# Side-chain swaps in a minibinder against a phage head-tail adapter protein

The target was a phage head-tail adapter protein.

Target sequence: MRLLAGLFEGVESETPYGGRAVSWNALGSVWLKPGPRHRREKSEPGGARTSETMAAEARADPRLTEDRVLRFGGADWRIRSAETVGGIAILTLERTT

Starting minibinder sequence: MDEKAVAIGRELLKNADFAGKAIEQLQKIIEEAERTGNPAKALADFKKRHPLSKNTVAVMVFALAEGEDQLTDIQRELQQVIVAEFRRLDQ

Predicted structure:
Amino acid sequence: MRLLAGLFEGVESETPYGGRAVSWNALGSVWLKPGPRHRREKSEPGGARTSETMAAEARADPRLTEDRVLRFGGADWRIRSAETVGGIAILTLERTT
Amino acid sequence: MDEKAVAIGRELLKNADFAGKAIEQLQKIIEEAERTGNPAKALADFKKRHPLSKNTVAVMVFALAEGEDQLTDIQRELQQVIVAEFRRLDQ
């Protein structure tokens, strides 16, 4: 099953007060074939932390680069890696929201 | 494929806030269409709560065109319904 995702990149800018702000630019849309998901919880003295990764495939697309974000399923997924094999982009995604 | 809608949608992707909202709205319409098997009703119901401008629909046409050879049967039917909506608004 294919999922529609929005593709975004972060753009940092300096505020008038010397701080940094991040805005998101839409680069387009990407149709994904979702793959295996892996959810990991770590127990630490300060509380539990959850990380979630997912494999996905898309048509080869030079816009699919590390640290860009795919938004789908009510969540943001950062691209951790992208490799193109035979016209297919093989993606590892990390949930950030 | 509607070339006019695709051209307009492609240009509007440069506006991140507008394009992002349009894509999120399309995602919701797709989800409802898949859930019910009724793309025309999914669009009609969405429009009751969220009127869609011609420019928003153009972004949707563009996004569906990008996935054209990968669409499910329900998504392909939705594509036809959304293209028809663009043409209605473009009159």

Every structure and every effect on binding described here came from computation rather than experiment.

## Trial 1: G20A + A63V

G20A + A63V was predicted to be neutral, so the starting design remained the reference, the best so far and the basis for the next trial. The binder's Ala20 rested against target Phe8, which glycine had only grazed. Its Val63 packed against target Leu4 and Ser29 but lost alanine's backbone hydrogen bond to target Trp31. Gains and losses may have cancelled.

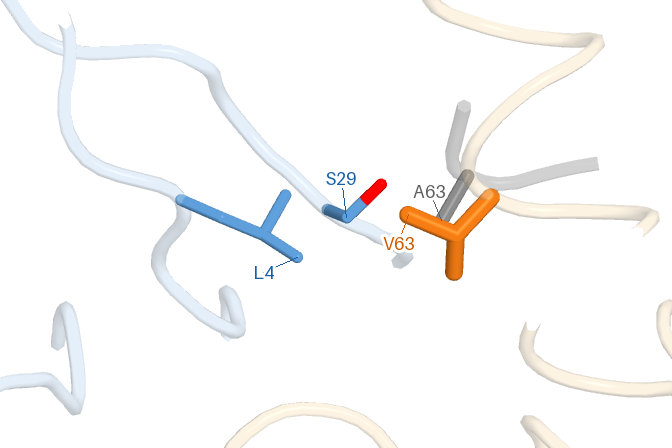
A63V beside target Leu4 and Ser29, with the old side chain gray, the new one orange and target residues blue. Dashes in these pictures mark polar contacts in a single prediction; the text counts only contacts that most of the models share.

## Trial 2: L64I + D69Y + Q70F + Q75R

These four swaps underperformed in silico, and the variant could not be placed reliably on the target. In the reference, binder Leu64 and Gln75 lay against target Trp31, Asp69 formed a salt bridge with target Arg59, and Gln70 hydrogen-bonded to target Arg2. Losing an acid and adding an arginine probably suited this positively charged patch poorly.

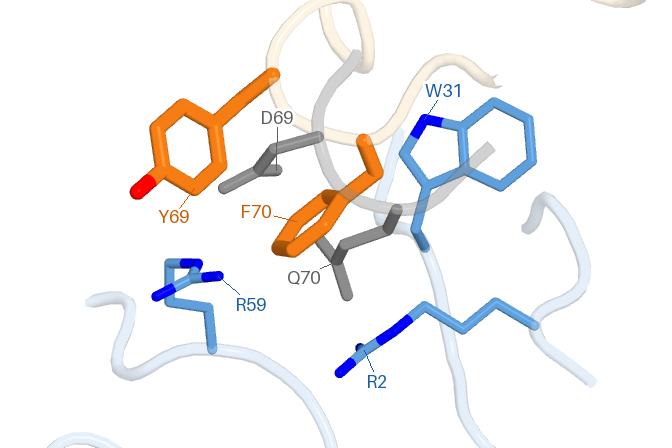
Q70F and D69Y with target Arg2, Trp31 and Arg59.

## Trial 3: L26Y

L26Y was predicted to impair binding. Leu26, on the binder's second helix, had made a hydrophobic contact with target Leu4. The tyrosine variant had no dependable binding geometry, perhaps because the larger ring and its polar hydroxyl did not fit there.

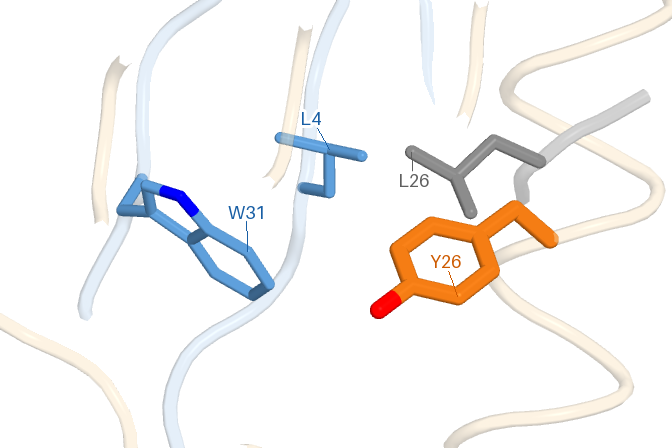
L26Y near target Leu4 and Trp31.

## Trial 4: I23L

I23L made no appreciable difference in the prediction and was not kept. The binder's Ile23 had brushed target Leu4, Gly6, Gly28 and Ser29, whereas leucine settled against Leu4. Either hydrophobic shape seemed acceptable.

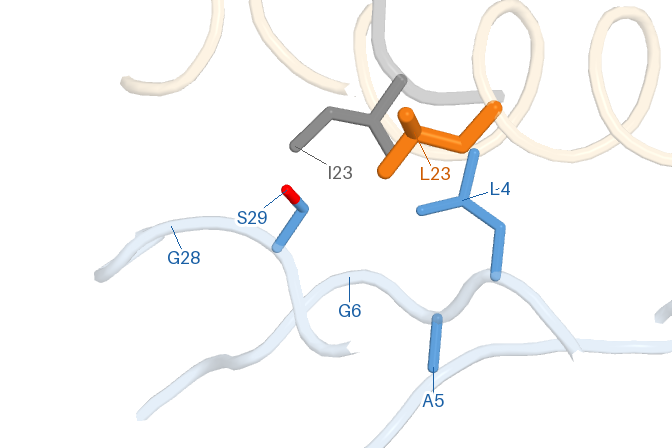
I23L among target Leu4, Ala5, Gly6, Gly28 and Ser29.

## Trial 5: Q70D

Q70D was predicted to improve binding, and the variant became the reference. In this binder loop, glutamine had hydrogen-bonded to target Arg2. Aspartate still lay against that residue but formed salt bridges with both it and target Arg59. Giving two arginines a negatively charged partner likely explains the gain, though binder Ile23 also picked up packing against target Gly6.

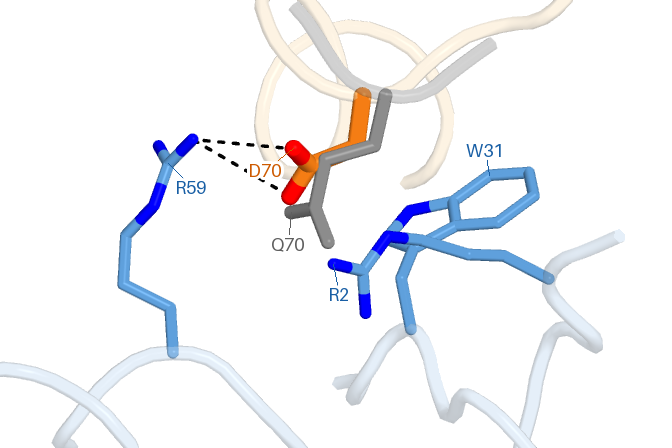
Q70D with target Arg2, Trp31 and Arg59.

## Trial 6: Q27W + D70W

Q27W + D70W came out behind the new reference in the prediction. Binder Trp27 touched target Leu3, Leu4 and Gly73, while binder Trp70 spread over a target patch including Trp31, Lys33, Arg59 and Ile88. However, Gln27's hydrogen bond to the target's Leu4 backbone vanished, as did Asp70's salt bridges. Broader contact apparently could not replace well-matched polar interactions.

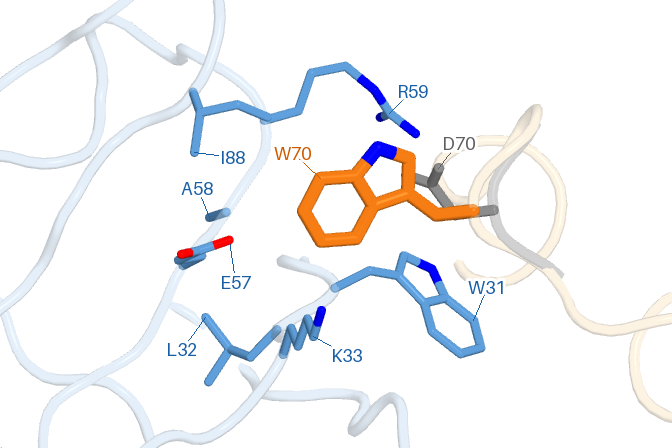
D70W with target Trp31, Leu32, Lys33, Glu57, Ala58, Arg59 and Ile88.

## Trial 7: Q27L

On its own, Q27L was predicted to be deleterious. Leucine preserved the packing against target Leu4 but, lacking an amide, could not hydrogen-bond to its backbone, which suggests that this bond mattered. Elsewhere, binder Ile23 stopped packing against target Gly6, and binder Glu68 replaced Asp69 in a salt bridge with target Arg59.

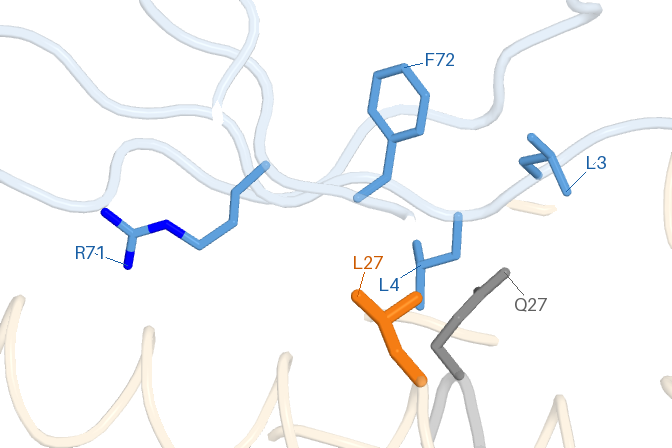
Q27L beside target Leu3, Leu4, Arg71 and Phe72.

## Trial 8: E24Q + I30F + E66Y + D70I

This combination fell far behind in the prediction and gave no credible complex. It removed the salt bridges of binder Asp70, along with the Glu66 side chain that had engaged target Ser29 and Arg63. It also enlarged binder Ile30, which had fitted against target Leu4 and Trp31. Binder Glu24 had only skimmed target Arg71. Lost charge and crowding were both plausible causes.

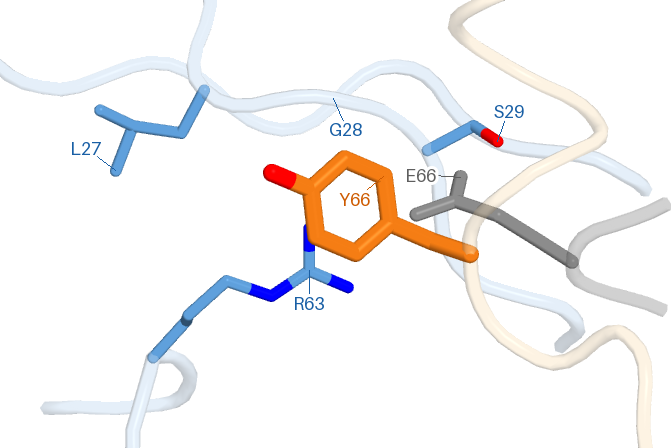
E66Y with target Leu27, Gly28, Ser29 and Arg63.

## Trial 9: L13F + A16D + G20N + E34I

Together, these swaps were predicted to impair binding severely, leaving the binder's position uncertain. In the reference, binder Leu13 met target Gly28, and binder Glu34 met target Met1. The binder's Ala16 nestled against target Phe8, Asn25 and Ala26, with its Gly20 close by. Larger residues at 13, 16 and 20 may have held the helices away from the target's strands.

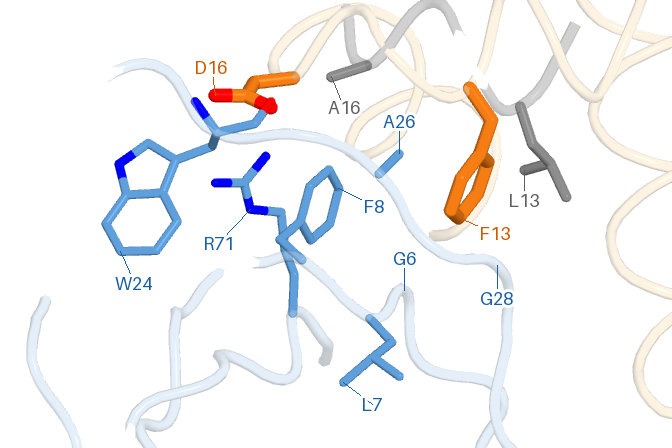
L13F and A16D with target residues including Phe8, Trp24, Ala26 and Gly28.

## Trial 10: A16W + A63M

A16W + A63M underperformed by a wide margin in silico, with no trustworthy bound structure. Both binder alanines had sat close to the target, Ala16 beside target Asn25 and Ala26, and Ala63 against target Leu4 with a backbone hydrogen bond to target Trp31. Either site may have lacked room for the added bulk.

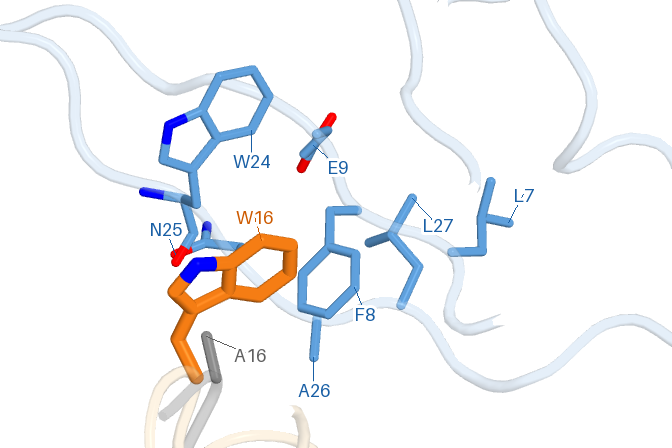
A16W laid onto the earlier design's pose, near target Phe8, Trp24, Asn25 and Ala26.

## Trial 11: L13Y + A19E + Q27R + E66G

The prediction rated this set strongly deleterious and could not settle on a binding mode. Binder Gln27 and Glu66 had supplied hydrogen bonds to target Leu4 and Ser29, respectively, and glycine may also have loosened the helix at 66. Binder Leu13 and Ala19, near target Gly28 and Ala26, grew at the same time, so no single cause could be isolated.

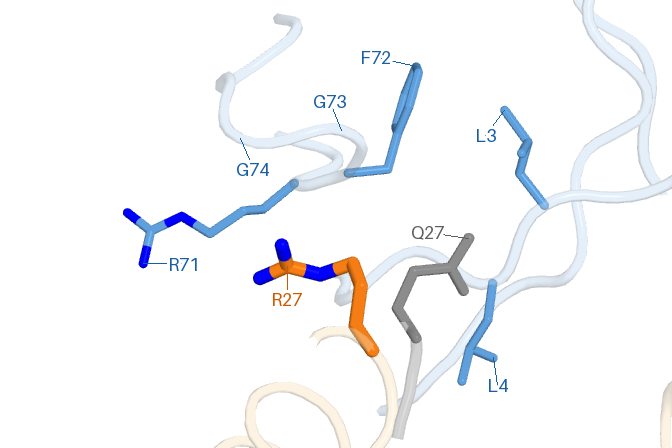
Q27R with target Leu3, Leu4 and Arg71 through Gly74.

## Trial 12: G20A + I23L + D70E + T72D

These four swaps outperformed the reference in silico and were all carried forward. On the binder, Ala20 firmed up glycine's faint contact with target Phe8, and residue 23 shifted from target Leu4 and Gly6 to Ser29. Glu70 retained the salt bridges to target Arg2 and Arg59, while Asp72 grazed target Met1 where threonine had made no lasting contact.

Target Arg59 also gained a salt bridge from binder Glu68 and a hydrogen bond from the backbone of binder Glu66, although binder Leu13 left target Gly28. A more acidic loop may have helped, but no swap could be credited alone.

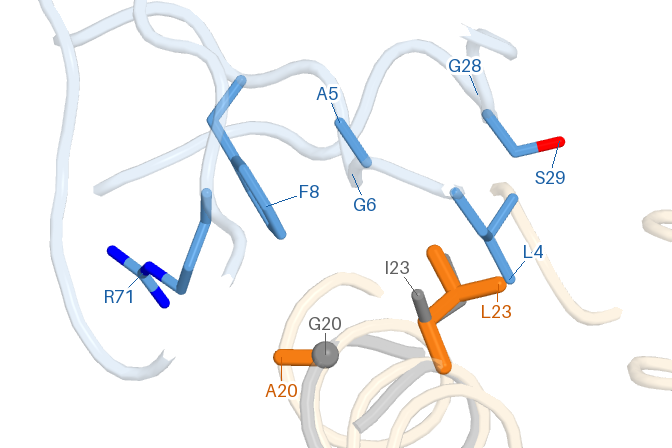
I23L and G20A with target residues including Leu4, Gly6, Phe8 and Ser29.

## Trial 13: A63E + L64F

Against the updated reference, A63E + L64F was predicted to impair binding. The local contacts did not explain this: binder Glu63 kept alanine's interactions and added a hydrogen bond to target Ser29, and binder Phe64 still met target Trp31. Farther away, binder Ala16 and Ala20 lost their packing against target Asn25, Ala26 and Phe8, so the larger side chains may have tilted the binder.

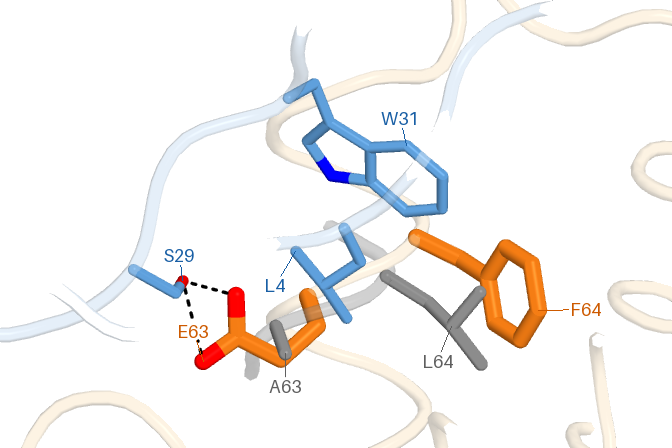
A63E and L64F beside target Leu4, Ser29 and Trp31.

## Trial 14: E34D

E34D was predicted to be neutral and was left behind. Both acids leaned against target Met1, so the binder seemed indifferent to a side chain one carbon shorter here.

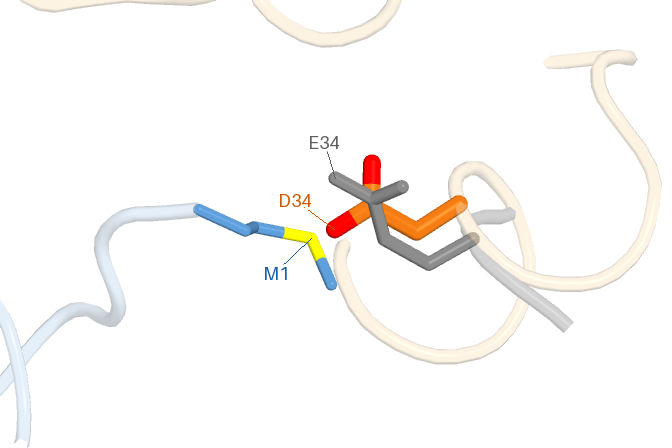
E34D next to target Met1.

## Trial 15: A16S + Q25S + E68P + R88K

This variant came out behind in the prediction. Binder Ser16 kept alanine's packing and added a hydrogen bond to the backbone of target Ala26. Binder Pro68, however, gave up glutamate's salt bridge with target Arg59, and binder Ile30 lost its packing against target Trp31. Since binder positions 25 and 88 made no consistent contact, the rigid, uncharged proline was the likeliest cause.

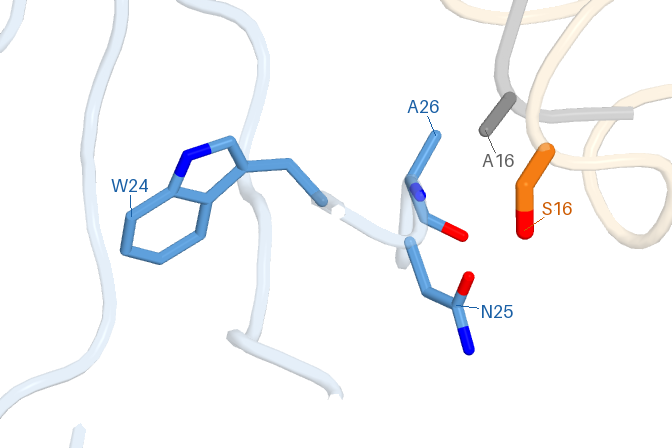
A16S beside target Trp24, Asn25 and Ala26.

## Trial 16: I30K + A63R + E70D + Q75E

These swaps were predicted to be highly deleterious, and no reliable complex emerged. Binder Ile30 and Ala63 had both touched target Leu4, a hydrophobic spot probably ill suited to long, positive side chains. Binder Gln75 had hydrogen-bonded to the backbone of target Arg2, and glutamate lacks its amide donor. Aspartate at 70 had served well earlier, making it a less likely culprit.

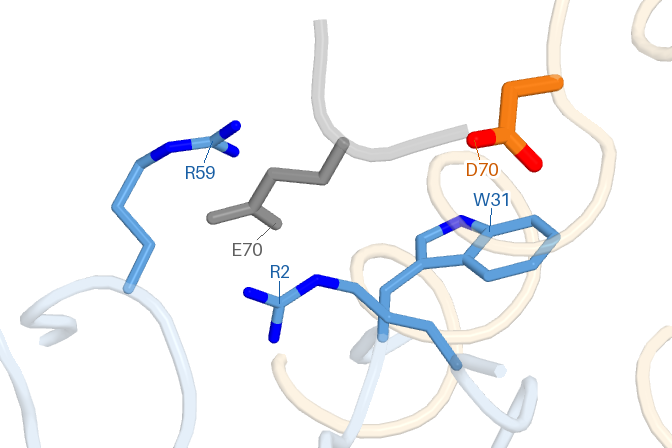
E70D laid onto the earlier design's pose, with target Arg2, Trp31 and Arg59.

## Trial 17: A16I + G67V + D72Q + Q75R

In silico, this set underperformed badly and yielded no convincing placement. Branched side chains replaced binder Ala16, beside target Asn25 and Ala26, and binder Gly67, near target Trp31 and Arg59. The other swaps removed an acid and put arginine where glutamine had bonded to target Arg2. Crowding and charge repulsion could both have contributed.

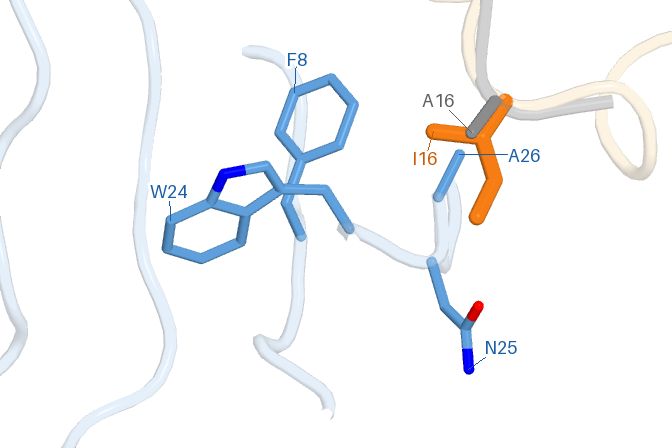
A16I laid onto the earlier design's pose, with target Phe8, Trp24, Asn25 and Ala26.

## Trial 18: A16S + L23I

A16S + L23I came out far ahead in the prediction and became the reference. Binder Ser16 traded alanine's packing for a hydrogen bond to the backbone of target Ala26. The restored Ile23 reached target Gly28 as well as Ser29, while binder Ala63 lost its packing against target Leu4.

Serine can reach a backbone while adding little bulk, and the neutral result of trial 4 points toward it as the source of the gain. Still, it was never tried alone and had not rescued trial 15, so both swaps may have mattered.

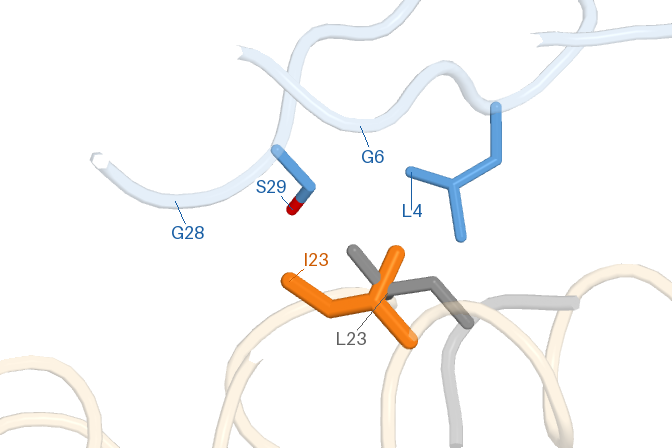
L23I among target Leu4, Gly6, Gly28 and Ser29.

## Trial 19: A20R + I30F + E66M + E68Y

This combination was predicted to impair binding greatly, and its bound arrangement was unresolved. Binder Ala20 had fitted against target Phe8, and binder Ile30 against target Leu4 and Trp31, so larger residues may have clashed. The binder also lost the Glu66 and Glu68 side chains, partners of target Ser29 and Arg59.

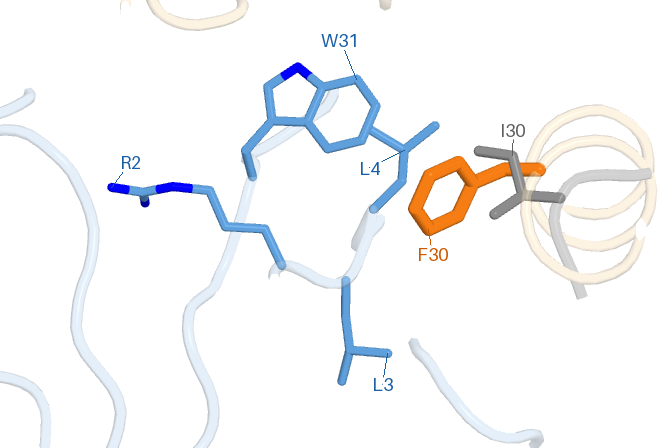
I30F with target Arg2, Leu3, Leu4 and Trp31.

## The resulting design

The best design came from trial 18 and far outperformed the start in silico, with a confidently modelled interface. Its net changes were A16S + G20A + Q70E + T72D.

Final sequence: MDEKAVAIGRELLKNSDFAAKAIEQLQKIIEEAERTGNPAKALADFKKRHPLSKNTVAVMVFALAEGEDELDDIQRELQQVIVAEFRRLDQ

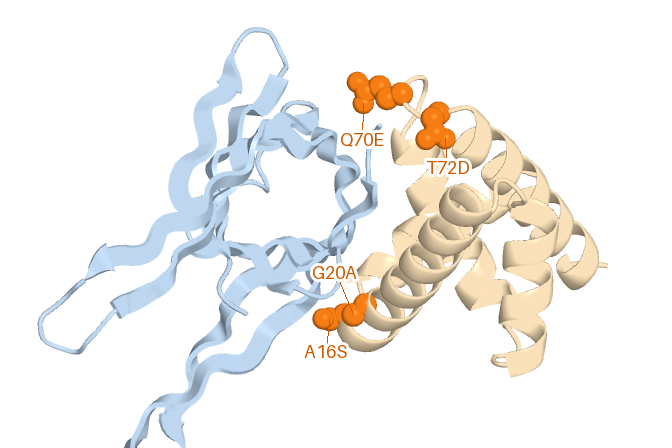
The final complex, with the target pale blue, the binder pale orange and side chains that differ from the start as orange spheres.

## What this target wants from a binder

The predictions favored medium-sized aliphatic side chains over target Leu4 and Trp31, supplied by binder Leu26, Ile30, Leu64 and Leu71, with binder Ile23 covering target Gly28 and Ser29. Around this core they favored hydrogen bonds, from binder Ser16, Gln27 and Gln75 to the target's backbone and from binder Glu66 to target Ser29. Facing target Arg2 and Arg59, they preferred an acidic binder loop, most clearly Asp or Glu at 70 and probably Glu at 68. The leading designs kept binder positions 16, 20 and 63 small.

The clearest swaps to avoid were L26Y and Q27L, each predicted to be deleterious alone. Evidence from combined swaps also argued, less directly, against added bulk at binder positions 16, 20, 30 and 63, and against removing acids or adding positive charge near the target's arginines.